Scientist: The target is an excisionase from Burkholderiales: MTNDQQYRWVKLSRHCEMTGDTPDAVHARRRKQQWTDGVQCKLGKDGNLYVNPEEWNKWVEGNQPETSHVRVA

The starting antibody Fv is: VH: QVQLVQSGAEVKKPGASVKVSCKASGYTFTNYVLHWVRQAPGQGLEWMGRINPRYGRTKYAPRLQDRVTMTRDTSTSTVYMELSSLRSEDTAVYYCARVVSWYPDYWGQGTTVTVSS VL: DVVMTQSPLSLPVTLGQPASISCKSSQSLLLGKWENFLNWFQQRPGQSPRRLIYEASNRASGVPDRFSGSGSGTDFTLKISRVEAEDVGVYYCMQWVTSPHTFGQGTRLEIK

Predicted starting complex, target first:
């Protein structure tokens, strides 16, 4: 349990540095509508993209049947 | 005090494999990815890949994807990088690193791997 | 792969004088409106690398204020306002917008 897990929204760069996600992968998920602005990510008033750590964890672990989750490469 | 301590130097023959370890301490191991970067003698830096130790998920540089495997052991807070089918051009210093904004970055001391006939 | 091109590759500088290193990427490192996914690293002789600058212009923790970064998109610059003896080493820019993350060739800074 760390300070970075207490925040609802973290800057894209910090999200990627912590998780190993990449900026391109995040933007690709947005373009393909796999992630929805306001849910997994959002543009802040400062113009930066932010990611919700809780929604990232849910997405990685899958809220769907286990087999759907483990088939993503 | 964050530390990344790597295993010792290795001398290998072409065709062999090498496994380098990187033991993390001073922070919550599963909260931060670790990267592997190598540097051939007199050359620049090459990103090899990274591992998310919480999930064991990896991403590898495509040039190395067929030969590199990264794993972790959360009980010992240790990541491993294994490179197979070694060639002379794999002779390098291998570094593990944690790089996060707002905090100092942390690098292992480097592990020299020498591949020679 | 994104190609990162540094210039100059060798940079002799007189103590106390400024130094400037250019880094150009083969594609934009700017995602969203403001974030440039560009790091600068320093490697002193015989040492592991360390990060100087993240997101093109932010000094990493513990880095002296004589180091600064600027630029956006494809053109980036690292500046040292007054070179000190401890600044000897090789400087690398690195993109991390996409995999594989890639480094420039390095710029060797030496005191002349």
């Amino acid at each position: 349990m760390t300070n970075d897990q207490q925040y609802r929204w973290v800057k894209l760069s910090r999200h990627c540095e912590m998780t190993g996600d990449t900026p391109d992968a995040v933007h690709a998920r947005r373009r393909k509508q796999q992630w929805t602005d306001g849910v997994q990510c959002k543009l802040g008033k400062d113009g930066n993209l932010y990611v919700n750590p809780e929604e990232w964890n849910k997405w990685v672990e899958g809220n769907q049947p286990e087999t759907s989750h483990v088939r993503v490469a | 005090q964050v530390q990344l301590v790597q295993s010792g130097a290795e001398v290998k023959k072409p065709g062999a494999s090498v496994k380098v370890s990187c033991k993390a301490s001073g922070y919550t191991f599963t909260n931060y990815v670790l990267h592997w970067v190598r540097q051939a003698p007199g050359q620049g830096l090459e990103w090899m890949g990274r591992i998310n130790p919480r999930y064991g998920r990896t991403k590898y540089a495509p040039r190395l994807q067929d030969r590199v495997t990264m794993t972790r052991d959360t009980s010992t807070s240790t990541v491993y990088m294994e490179l197979s089918s070694l060639r002379s051009e794999d002779t390098a210093v291998y570094y593990c690193a944690r790089v996060v904004s707002w905090y100092p970055d942390y690098w292992g001391q480097g592990t020299t791997v020498t591949v020679s006939s | 792969d994104v190609v990162m091109t540094q210039s100059p590759l060798s940079l002799p500088v007189t103590l106390g004088q400024p130094a400037s290193i250019s880094c150009k990427s083969s594609q934009s490192l700017l995602l969203g409106k403001w974030e440039n996914f560009l790091n600068w690293f320093q490697q002193r002789p015989g040492q592991s690398p360390r990060r100087l600058i993240y997101e093109a212009s932010n000094r990493a923790s513990g880095v002296p204020d004589r180091f600064s970064g600027s630029g956006s998109g494809t053109d980036f610059t690292l500046k040292i306002s007054r070179v000190e003896a401890e600044d000897v080493g090789v400087y690398y820019c690195m993109q991390w917008v996409t995999s594989p993350h890639t480094f420039g060739q390095g710029t060797r800074l030496e005191i002349k």

Colleague: All structures and outcomes here are computed, with no measurements behind them.

Scientist: Numbering each chain sequentially, with H: for heavy, L: for light and no prefix for the target, what does L:E35S do?

Colleague: It underperforms the start in silico. The CDR-L1 glutamate lies against target K11 and hydrogen-bonds to S13, whereas the serine variant has no reliable placement. Serine probably lacks the reach and negative charge that suit this lysine-bearing patch.

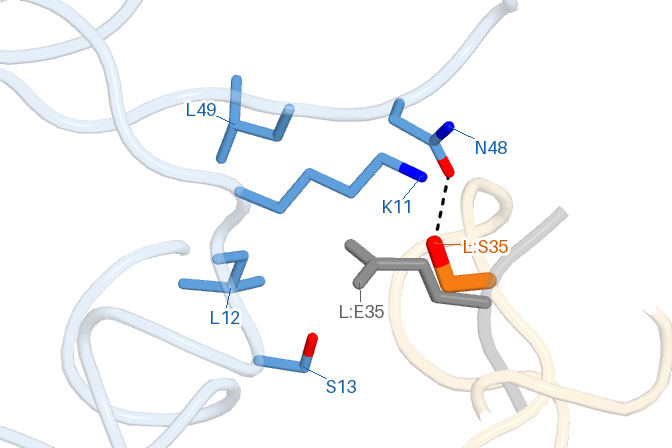
L:E35S near target K11, S13 and N48, with the old side chain gray, the new one orange and target residues blue. In every panel, a dashed line is a polar contact in that particular model; the discussion ignores those that don't recur across predictions.

Scientist: What about H:R54T together with L:T98R?

Colleague: That variant is predicted to bind better and becomes the working design. In CDR-L3, arginine replaces threonine's hydrogen bond to D24 with a salt bridge and still rests against it. In CDR-H2, H:R54 only grazes Q5, and threonine makes no steady contact. The charge pair is a plausible cause, but neither mutation is tested alone.

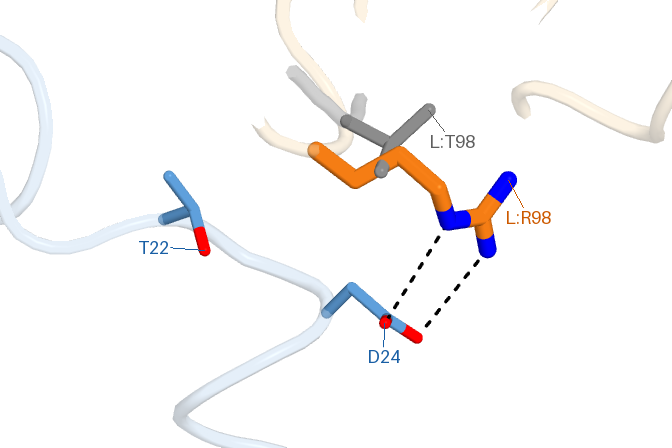
L:T98R beside target T22 and D24.

Scientist: And adding H:R57L?

Colleague: It outperforms the working design in silico and is kept. This CDR-H2 arginine hardly meets V60, while leucine settles against it. A nonpolar side chain seems the more natural partner for that valine on a target helix.

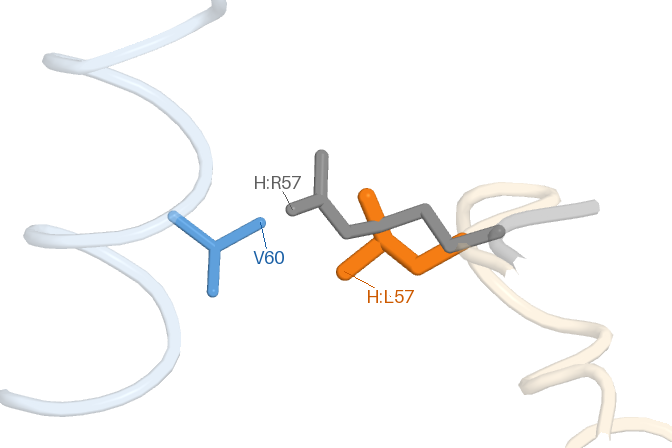
H:R57L beside target V60.

Scientist: How does H:Y32I fare?

Colleague: It is a far poorer predicted binder, so tyrosine stays. The CDR-H1 ring lies against M18, and with isoleucine the complex becomes uncertain. Methionine often sits well on an aromatic face, which a branched aliphatic side chain may be unable to replace.

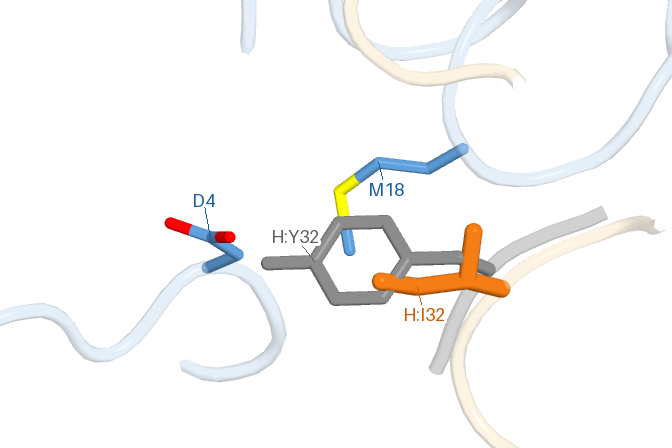
H:Y32I overlaid on the working design's pose, near target D4 and M18.

Scientist: Suppose H:N31Y is paired with L:H101T.

Colleague: The pair is computed to be highly unfavorable and is dropped. H:N31 in CDR-H1 only brushes M18, as L:H101 in CDR-L3 does T22, yet the variant has no dependable binding mode. Such faint contacts don't explain the loss or tell us which mutation causes it.

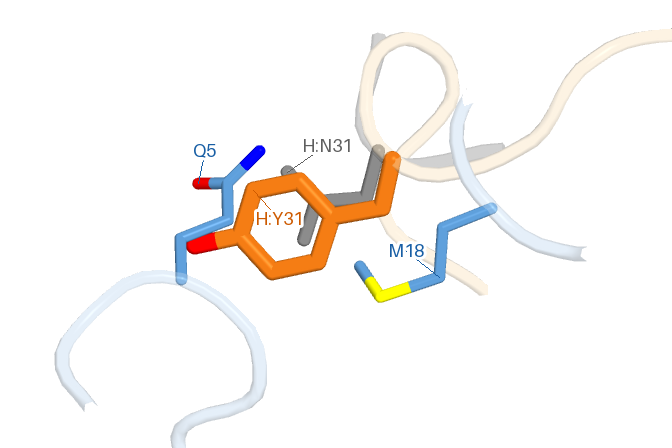
H:N31Y superimposed on the working design's pose, with target Q5 and M18.

Scientist: What happens with H:V33L?

Colleague: It is predicted to bind much worse, and valine remains. This CDR-H1 residue makes a backbone-to-backbone hydrogen bond with M18 and fits against M18 and G20. The leucine variant cannot be placed with confidence. With the main chains so close, there may be little tolerance for a different side-chain shape.

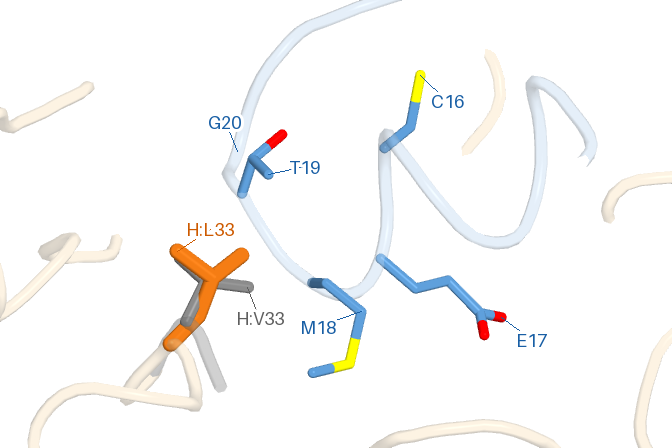
H:V33L beside the target stretch from C16 to G20.

Scientist: And H:V100E with L:E35D?

Colleague: That variant is far inferior by the score, so neither mutation stays. H:V100 in CDR-H3 contacts E17, and L:E35 meets K11 and S13; afterward, no clear arrangement emerges. A new glutamate could repel E17, and the shorter aspartate could fall short of its partners, but the effects can't be separated.

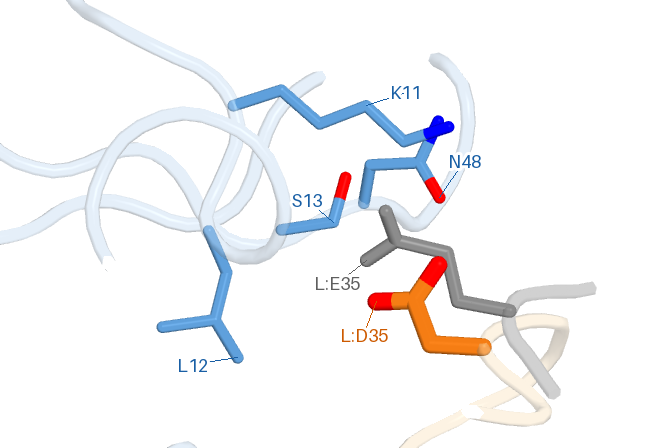
L:E35D with target K11, L12, S13 and N48.

Scientist: What does H:Y103S do?

Colleague: It underperforms badly in silico and is set aside. This CDR-H3 tyrosine has no consistent target contact, yet serine leaves the docking unresolved. Contacts don't account for that; perhaps the ring supports the loop's shape.

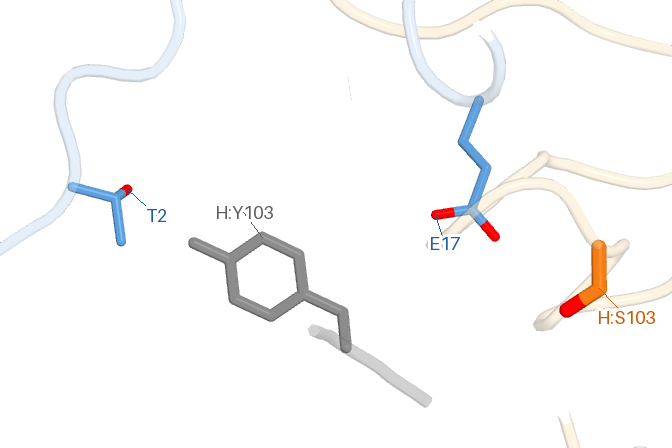
H:Y103S laid onto the working design's pose, with target T2 and E17.

Scientist: How about H:V100N alone?

Colleague: It is a much poorer predicted binder, so valine is retained. Valine sits against E17, while asparagine gives no trustworthy complex. Both variants with a polar residue here fare poorly, which suggests a need for compact, nonpolar packing, even beside a charged target residue.

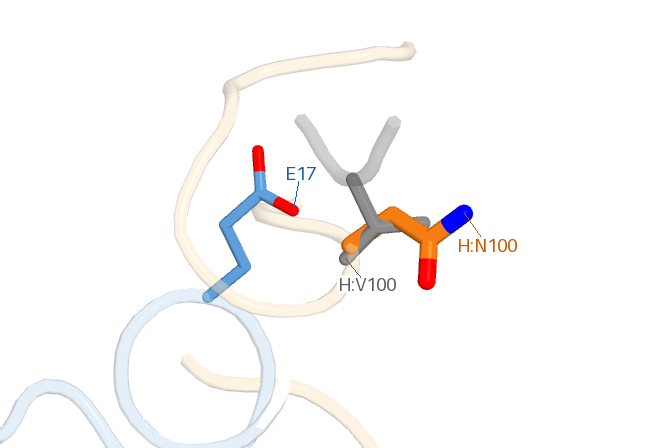
H:V100N overlaid on the working design's pose beside target E17.

Scientist: What comes of combining H:V33G and H:Y55L?

Colleague: The combination is computed to be strongly unfavorable and is discarded. Glycine removes the side chain that meets M18 and G20. In CDR-H2, H:Y55 lies against V60 and E61 and hydrogen-bonds to N57 and E61, which leucine's side chain cannot do. The variant's placement is uncertain, and either loss could be responsible.

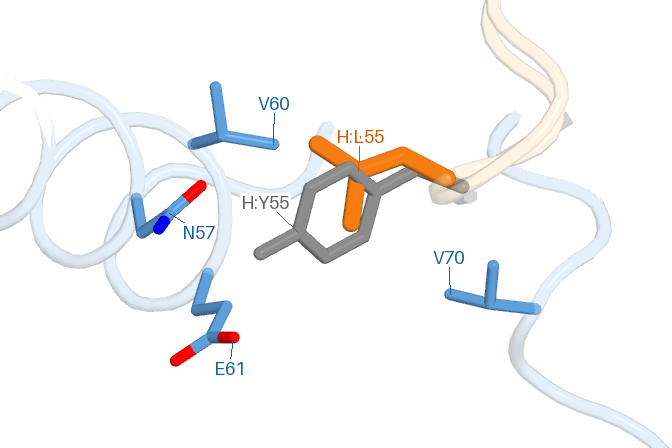
H:Y55L superimposed on the working design's pose, near target N57, V60 and E61.

Scientist: And H:N52D plus L:K33N?

Colleague: Predicted binding is far worse, and the working design stands. H:N52 in CDR-H2 hydrogen-bonds to the T19 backbone, while L:K33 in CDR-L1 just skims G47. No convincing complex is modelled for the variant. If asparagine donates to a backbone carbonyl, aspartate could not take over, though the lysine mutation may also matter.

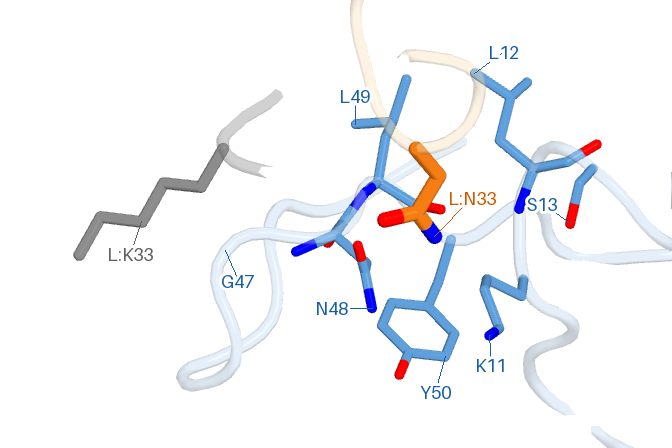
L:K33N laid onto the working design's pose, with target K11 to S13 and G47 to Y50.

Scientist: What about H:Y32V with H:W102Y?

Colleague: This variant is markedly inferior by the score and isn't carried forward. H:Y32 contacts M18, and H:W102 in CDR-H3 spreads across R14, E17 and M18. With both side chains smaller, the binding mode is unclear. Reduced coverage of that helix is a reasonable guess, consistent with H:Y32I, but the tryptophan's share is unknown.

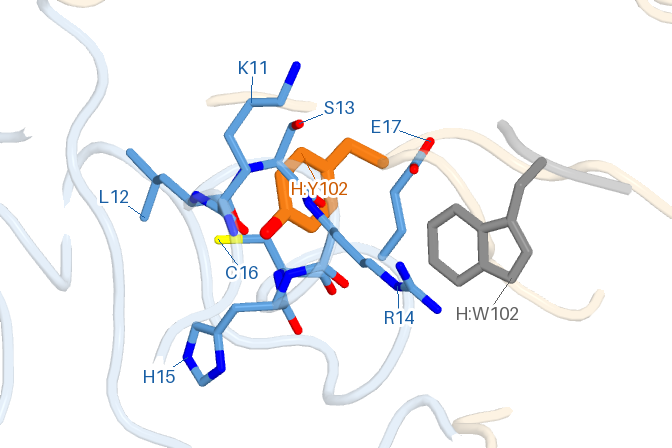
H:W102Y overlaid on the working design's pose, along target K11 to E17.

Scientist: How does H:N31L compare?

Colleague: It is about level in silico, so asparagine stays. Either residue only grazes M18, and a contact gained elsewhere, between L:W34 and G47, brings no clear benefit. The position tolerates leucine, though that doesn't establish whether it tolerates tyrosine.

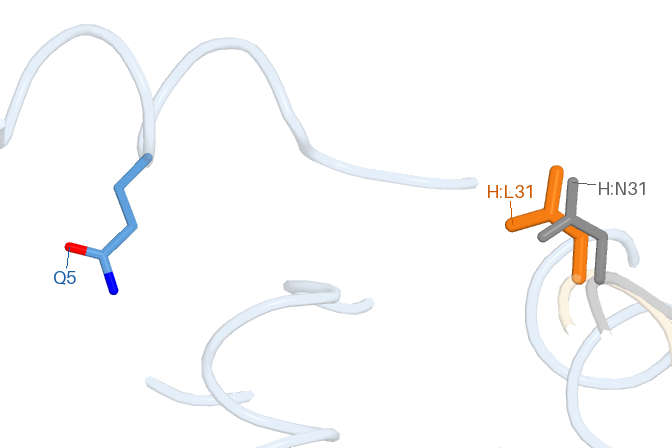
H:N31L with target Q5.

Scientist: What do H:V99L and L:W34D do together?

Colleague: They are predicted to bind far better, and both enter the working design. In CDR-L1, tryptophan makes only glancing contact with D46, whereas aspartate hydrogen-bonds to N48 through both backbone and side chain. The neighboring L:K33 backbone also gains a hydrogen bond to N48. In CDR-H3, leucine scarcely reaches E17, like the valine before it. A small polar residue may let CDR-L1 lie closer to the target strand, but an indirect contribution from leucine can't be excluded.

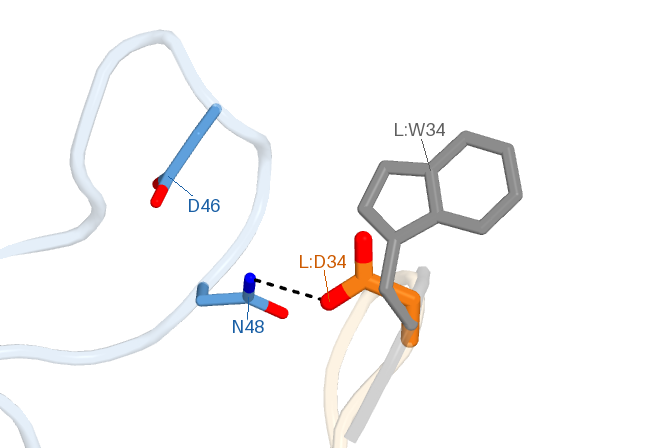
L:W34D beside target D46 and N48.

Scientist: And L:G32A?

Colleague: It underperforms heavily in silico, so glycine is kept. This CDR-L1 glycine lightly contacts H27, G47 and N48 on the target, while alanine brushes only N48. The L:K33 backbone and L:D34 side chain lose their hydrogen bonds to N48, and H:Y55 loses contact with W56. The added methyl may crowd the loop or restrict a backbone conformation that glycine allows.

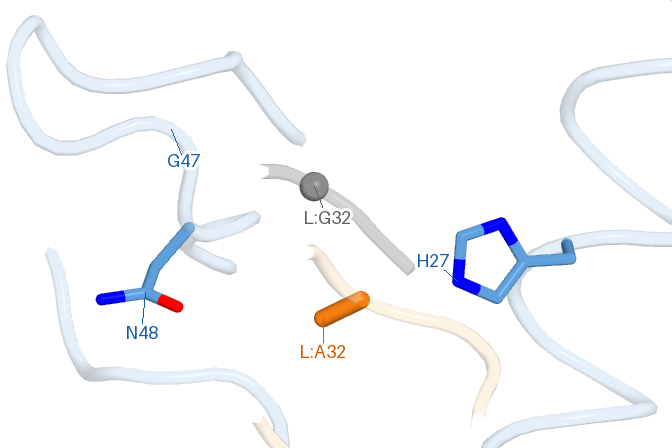
L:G32A among target H27, G47 and N48.

Scientist: What does H:L99Q give?

Colleague: A far poorer predicted binder, so leucine stays. Leucine has only marginal contact with E17, yet the glutamine variant cannot be reliably positioned. Since valine and leucine both support a modelled complex, a nonpolar residue may be needed to organize the base of CDR-H3.

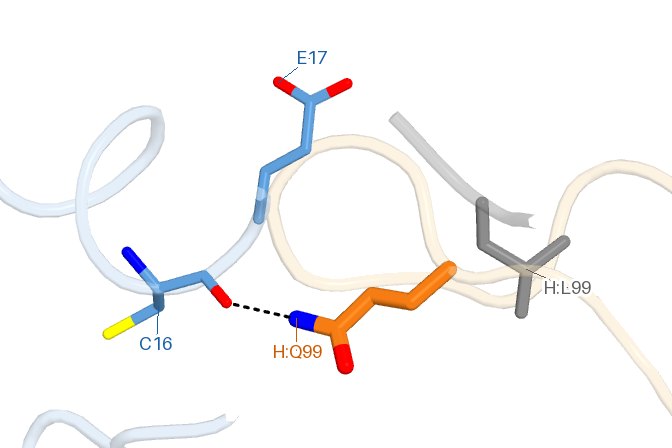
H:L99Q near target C16 and E17.

Scientist: Which design is best overall?

Colleague: The one carrying H:R54T, H:R57L, H:V99L, L:W34D and L:T98R. It is predicted to bind far better than the start, with a confidently modelled interface.

Its sequence is: VH: QVQLVQSGAEVKKPGASVKVSCKASGYTFTNYVLHWVRQAPGQGLEWMGRINPTYGLTKYAPRLQDRVTMTRDTSTSTVYMELSSLRSEDTAVYYCARLVSWYPDYWGQGTTVTVSS VL: DVVMTQSPLSLPVTLGQPASISCKSSQSLLLGKDENFLNWFQQRPGQSPRRLIYEASNRASGVPDRFSGSGSGTDFTLKISRVEAEDVGVYYCMQWVRSPHTFGQGTRLEIK

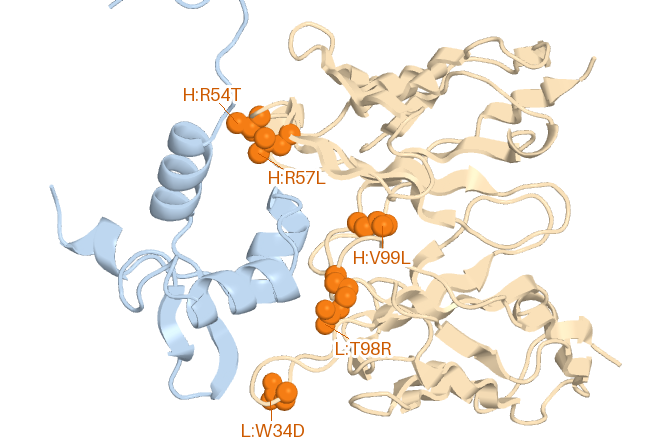
The whole final complex, with the target pale blue, the binder pale orange and side chains that differ from the start as orange spheres.

Scientist: So what does this target want from a binder?

Colleague: Around target R14 to G20, the predictions favor aromatic rings at H:Y32 and H:W102, compact valines at H:V33 and H:V100, and hydrogen bonds from H:R50, H:N52 and H:S101. The helix bearing V60 suits nonpolar H:L57 alongside H:Y55, which offers both a ring and hydrogen bonds.

On the light chain, they favor a positive L:R98 opposite D24, a long acidic L:E35 near K11, and glycine at L:G32 with a small polar L:D34 beside N48. L:L31, L:F37 and L:W96 provide nonpolar contact around P23. Several of these preferences rest only on paired mutations or modelled contacts, so they are less certain.

The predictions argue against polar replacements for H:L99 or H:V100, extra bulk at H:V33 or L:G32, shortening L:E35, and removing the rings of H:Y32 or H:Y103. Even residues with little target contact deserve care, because they may hold the contacting loops in shape.